# Designing a minibinder against a PadR family regulator

The target was a PadR family transcriptional regulator from Paraburkholderia.

Target sequence: MHAIVHALSLTGPVKADKSLSSHIDLTILAALDKQPMHGYALIAHLREVSDGLFDFPEGTIYPVLHALEQKGFVESDWEIGESGRKRRSYSITAAGKTELAGKAARWAQFSKAIDRFLRAAKVPKKA

Starting binder sequence: PSELEIVKGLFEELYEMVRGIAELNRSEGAKRRLYAALRMIEAWIREAERMIAEERRAKAARGQ

Folding the sequences together gives this model.
């Protein structure tokens, strides 16, 4: 607990940009680490793996993809889809994999801290 | 800041993250589930505040 809480406090409540890119980018990077996807497939994938909790419209997802691409974490290319139409396919870059690993490690530490606190406290643990 | 104050800060950060996801979600069912999670996180923050206050009272009592 001490080391985990201390490490999280060093990255603690910095005033974060509340844009969508700061809230869902981890889930997008994780999805693209599995395989490249076009945007519609990504949106459907996020909905499926979250049991419906990450049900976002295209107007929400594409700005995040653009931001990740500008940071060099995601790249895109044109591919022929099943209908024969061209679609943009998104894939994670080597820099994106590094970013994903760092964010996933931080989430794991954060989750352990929360779980440990909830076991010691008299509060609800599940919605 | 104490360890409890740091943990409380992490819950406040989690609250803002979950709220952002809920506000951008198009599904009313998903929004209701996420708002329920926000209520739980609020309860965690209140419990952390109570524990901080109790820790301060205990330290004050020992300082006699």
């Amino acid at each position: 607990m001490h080391a985990i809480v201390h490490a999280l406090s060093l990255t603690g409540p910095v005033k974060a940009d509340k844009s969508l890119s700061s809230h869902i980018d981890l889930t997008i990077l994780a999805a693209l680490d599995k395989q490249p996807m076009h945007g519609y497939a990504l949106i459907a994938h996020l909905r499926e793996v979250s049991d419906g909790l990450f049900d976002f419209p295209e107007g929400t997802i594409y700005p995040v993809l653009h931001a990740l691409e500008q940071k060099g974490f995601v790249e895109s290319d044109w591919e022929i889809g099943e209908s024969g139409r061209k679609r943009r396919s998104y894939s994670i870059t080597a820099a994106g994999k590094t970013e994903l690993a760092g964010k996933a490690a931080r989430w794991a530490q954060f989750s352990k801290a929360i779980d440990r606190f909830l076991r010691a406290a008299k509060v609800p643990k599940k919605a | 800041p104490s360890e409890l104050e740091i943990v409380k800060g992490l819950f406040e950060e989690l609250y803002e993250m979950v709220r952002g996801i809920a506000e951008l979600n198009r599904s009313e069912g998903a929004k209701r589930r996420l708002y329920a999670a926000l209520r739980m996180i609020e309860a965690w923050i209140r419990e952390a505040e109570r524990m901080i206050a109790e820790e301060r009272r205990a330290k004050a009592a020992r300082g006699q």

All structures and outcomes described here were computed predictions, with nothing measured in the laboratory.

## 1. L24V

The first step, L24V in the binder's first helix, left predicted binding about the same. Valine is shorter than leucine and branches closer to the backbone, but neither design could be placed reliably on the target, so no contacts could be compared. The starting design remained the reference, the best design so far and the basis for the next change.

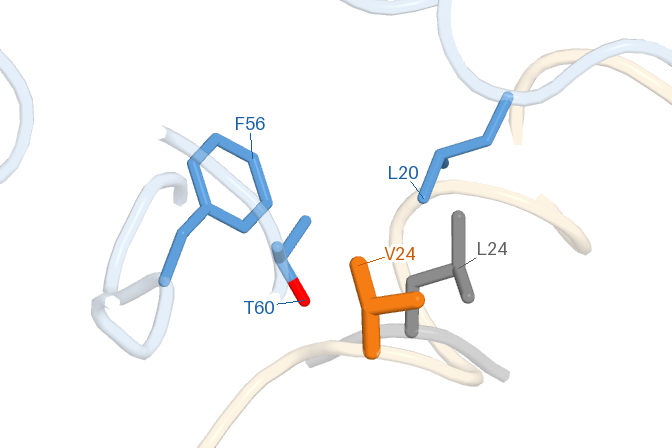
L24V near target L20, F56 and T60, with the old side chain in gray, the new one in orange and target residues in blue. Each close-up shows one of several predicted models, with close polar atoms joined by dashes; the discussion ignores those that don't recur across predictions.

## 2. A37Y

In the binder's second helix, A37Y was predicted neither to strengthen nor to weaken binding. Replacing a methyl group with a large aromatic side chain left the binding mode unresolved, and the change was dropped.

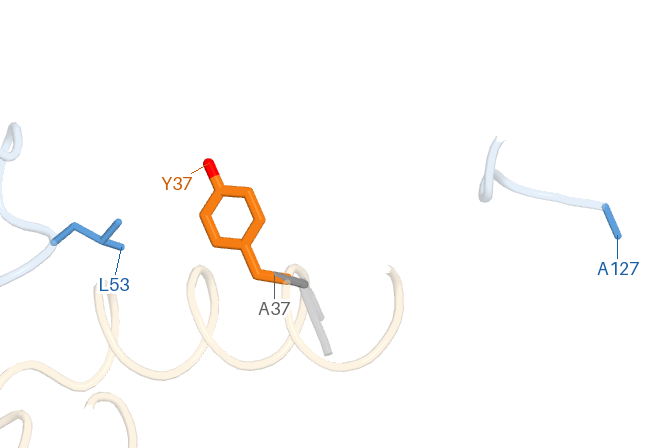
A37Y with target L53 and A127.

## 3. A37E

At the same position, A37E also made little difference to predicted binding. A negative charge did no more than a ring to settle the binder on the target, so alanine stayed.

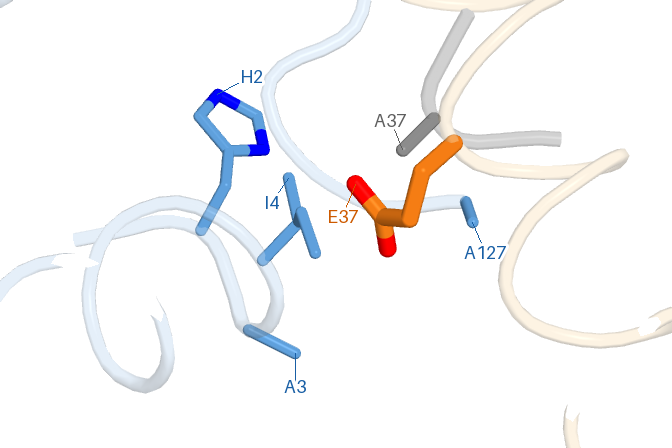
A37E beside target H2, A3, I4 and A127.

## 4. R26E

Predicted binding held steady with R26E, in the loop between the binder's helices. This reversed a charge, but with the placement still uncertain, neither side chain had an identifiable partner. The reference kept arginine.

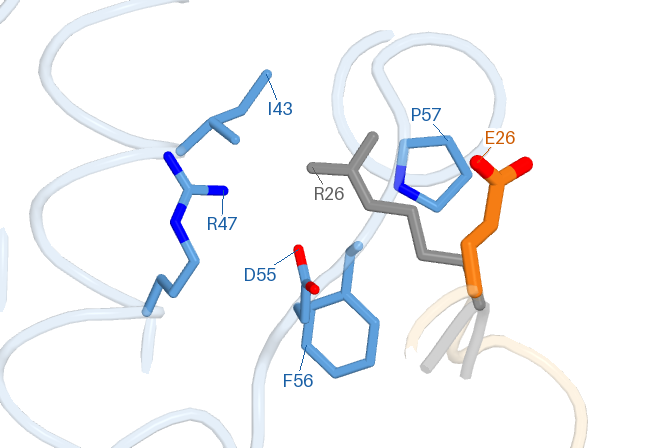
R26E with target I43, R47, D55, F56 and P57.

## 5. E16R

The opposite reversal, E16R in the binder's first helix, had no appreciable effect on predicted binding. Neither the acid nor the base gave a dependable interface, and glutamate was retained.

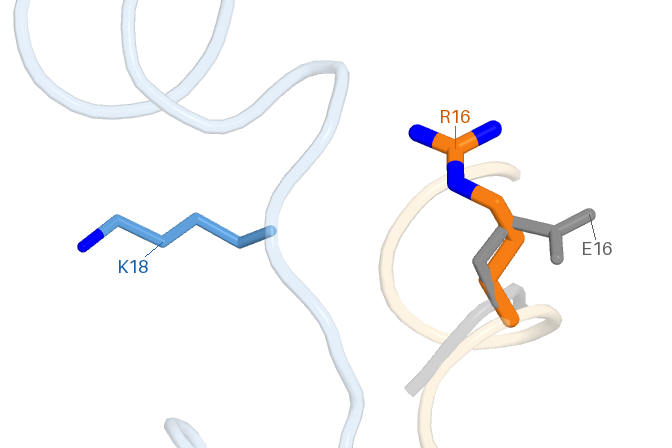
E16R near target K18.

## 6. N25W

The binder loop change N25W was predicted to weaken binding. Asparagine is small and polar and often supports turns, so a bulky indole may have suited the loop poorly. There were no trustworthy contacts to check this against, and the change was discarded.

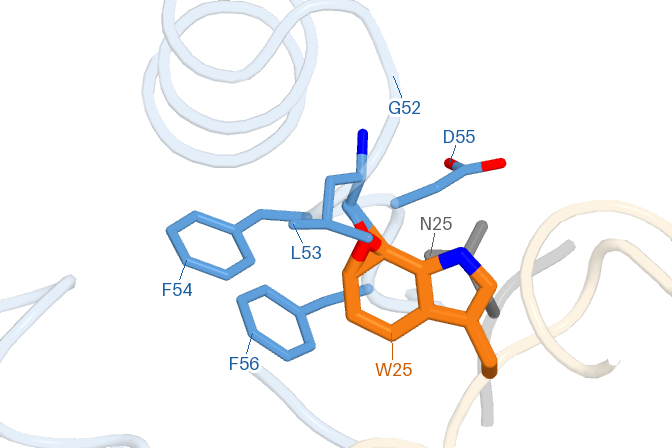
N25W alongside target residues G52 to F56.

## 7. L4Y

Near the binder's N-terminus, L4Y left predicted binding essentially unchanged. The complex was as ill-defined with the aromatic side chain as with the aliphatic one, so leucine remained.

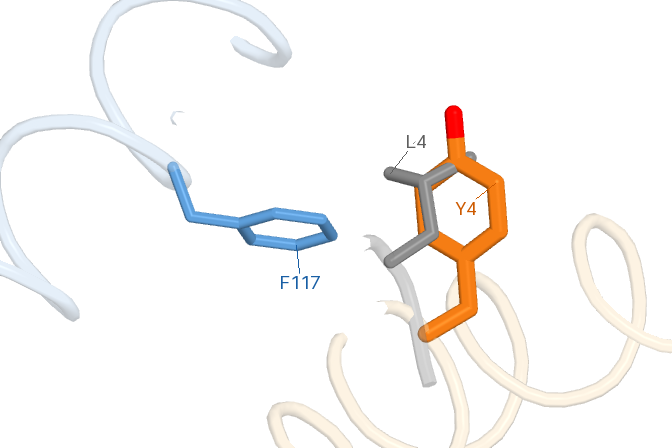
L4Y beside target F117.

## 8. E3D, E16D and R33L

Together, E3D, E16D and R33L were predicted to weaken binding. Two acids in the binder's first helix became shorter, and its second helix exchanged a positive charge for a hydrophobic group. No reliable contacts explained the loss, and no single change could be blamed. All three were dropped.

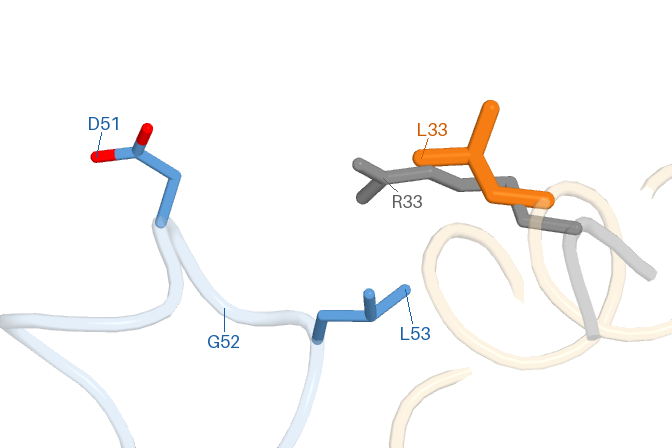
R33L with target D51, G52 and L53.

## 9. L24I

With L24I, predicted binding stayed level. Isoleucine preserved the size of binder L24 while moving its branch point, and, like valine, left the docking uncertain. The starting design was still the reference.

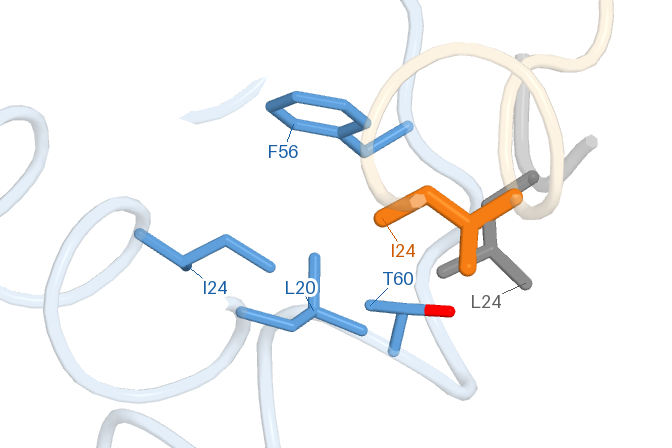
L24I near target L20, I24, F56 and T60.

## 10. M17W

In the binder's first helix, M17W was predicted to strengthen binding. The methionine design had lacked a settled position, whereas W17 lay against target H23, T27 and F54 and formed a hydrogen bond to the backbone of H23.

Tryptophan offers a broad, rigid surface and a ring NH donor, both of which methionine lacks. That combination probably helped fix the binder in one orientation. This design became the reference.

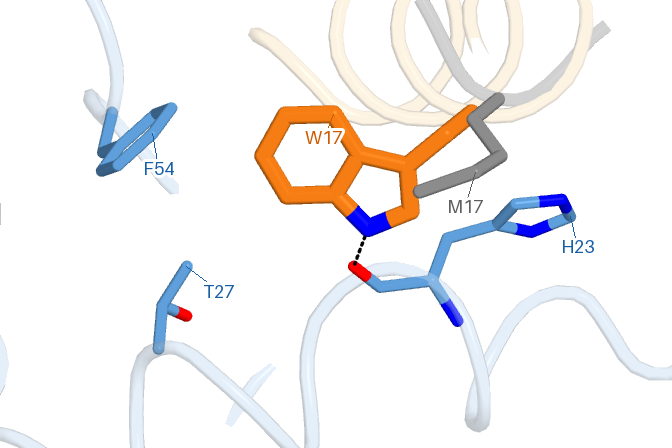
M17W with target H23, T27 and F54.

## 11. E16K, E23K and A37I

Combining E16K, E23K and A37I produced no clear shift in predicted binding. Binder K16 grazed target H23, as the glutamate had, while K23 lost the faint contact that E23 had made with target L20. Binder I37 brushed target L53 and A127, where alanine had only just reached A127.

These positions appeared to sit at the rim of the interface, where charge and size may matter less. None of the changes was kept.

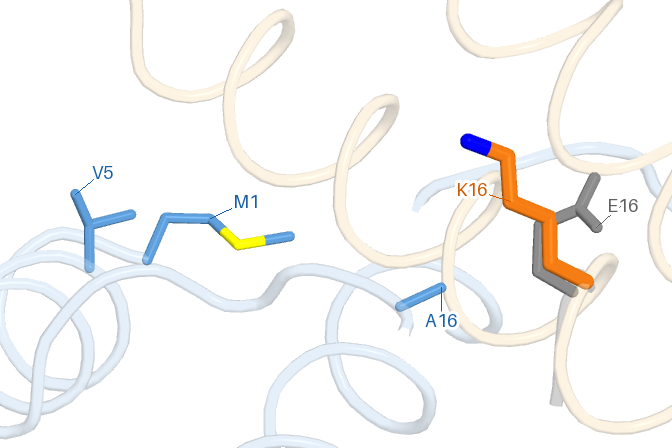
E16K with target M1, V5 and A16.

## 12. G9P, L10I and E13F

Three changes in the binder's first helix, G9P, L10I and E13F, were together predicted to strengthen binding. Binder E13 had formed a salt bridge with target R106; F13 instead rested against target V14, K15, A16, W107 and F110. Binder I10 kept leucine's contact with target F110 and added I114, while the unchanged binder I6 gained a contact with target L8. Neither glycine nor proline at position 9 touched the target consistently.

Nonpolar packing around the target's aromatic rings plausibly outweighed the lost salt bridge, although no change was tested alone. Proline usually strains a helix, so it may merely have been tolerated. All three joined W17 in the new reference.

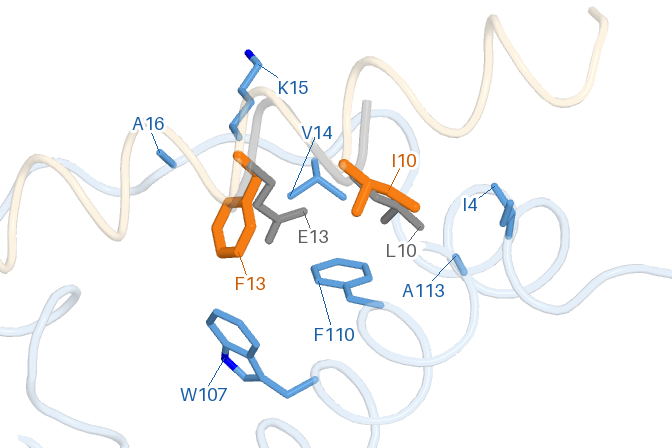
E13F and L10I among target I4, V14, K15, A16, W107, F110 and A113.

## 13. R19K

Binding was predicted to stay about the same after R19K, in the binder's first helix. Both side chains are positive, and neither had a lasting target partner. Elsewhere, binder I6 lost its contact with target L8 and binder F13 lost target V14, apparently at little cost. Arginine was retained.

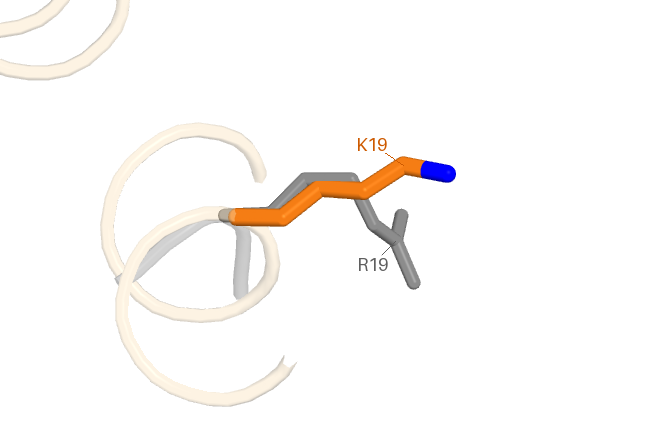
R19K, with no target residue close enough to be drawn.

## 14. W17F

The change W17F was predicted to weaken binding sharply. In the reference, binder W17 nestled against target H23, F54 and W107 and hydrogen-bonded to the H23 backbone. With phenylalanine, the binder could no longer be positioned with confidence.

Phenylalanine is aromatic but smaller and, like the original methionine, has no side-chain donor. The site therefore seemed to need the indole's size, its hydrogen bond, or both. Tryptophan stayed.

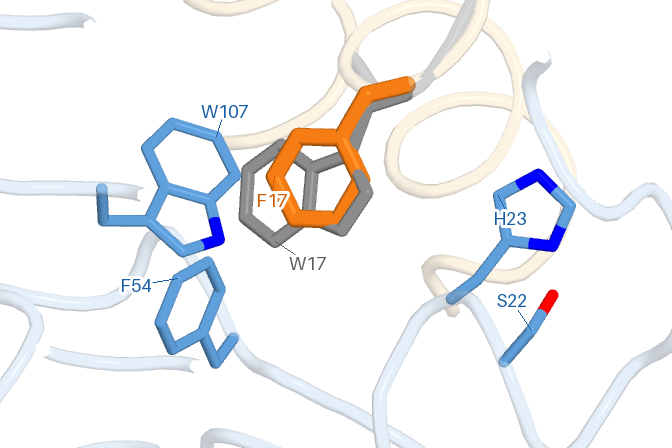
W17F laid onto the earlier design's pose, with target S22, H23, F54 and W107.

## 15. L34V

In the binder's second helix, L34V was predicted to weaken binding greatly. Binder L34 had leaned on target L53, and the valine variant lost a well-defined binding mode altogether. The shorter side chain may have failed to reach its partner, or its branching may have unsettled the helix. The reference kept leucine.

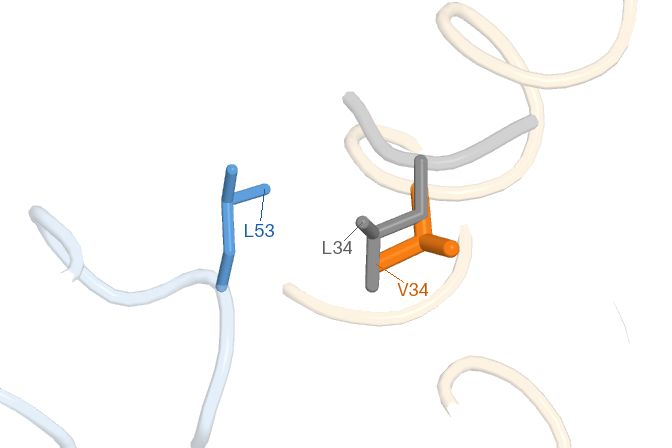
L34V beside target L53.

## 16. F11L

Back in the binder's first helix, F11L was predicted to strengthen binding substantially. Leucine met the same target residues as phenylalanine, I114 and F117, so its own partners did not explain the gain. Nearby, binder V7 gained a contact with target I114, and binder W44 moved from target I114 to F117.

The smaller side chain may have let its neighbours fit this hydrophobic surface more closely. The change was carried forward.

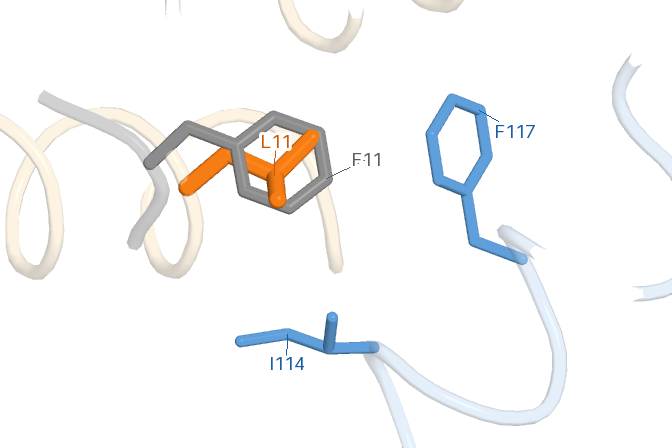
F11L with target I114 and F117.

## What the predictions favored

The best design overall carried G9P, L10I, F11L, E13F and M17W. It had a confidently modelled interface and was predicted to bind far more strongly than the starting design.

Final binder sequence: PSELEIVKPILEFLYEWVRGIAELNRSEGAKRRLYAALRMIEAWIREAERMIAEERRAKAARGQ

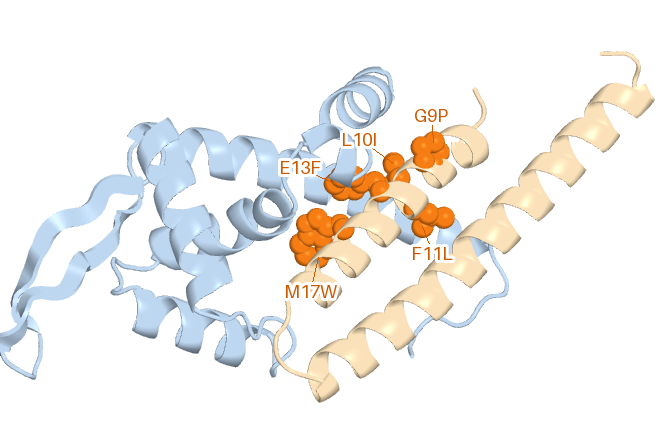
The whole final complex, with the target in pale blue, the binder in pale orange and side chains that differ from the start as orange spheres.

The predictions favored tryptophan at binder position 17, lying against target H23, F54 and W107 and bonding to the H23 backbone. They also favored leucine at position 11, facing target I114 and F117, and at position 34, facing target L53. Aliphatic I10 and aromatic F13 extended the binder's nonpolar face around target F110, though their support came only from a combined step.

Other positions were supported by modelled contacts alone. Hydrophobic binder residues L4, V7 and W44 gathered around target F117. On the polar side, binder N25 hydrogen-bonded to the backbone of target L53, while binder R26 and R33 formed salt bridges with target D55 and D51, respectively.

The predictions argued against phenylalanine at binder position 11 or 17 and valine at 34. Tryptophan at 25 and the combination of E3D, E16D and R33L were also disfavored, though both were tried before the interface was defined. Changing charges at the rim brought no evident gain. Overall, the models favored a hydrophobic helical face with side chains sized to each site, anchored by a hydrogen-bonding tryptophan and flanked by polar contacts to the target's loop.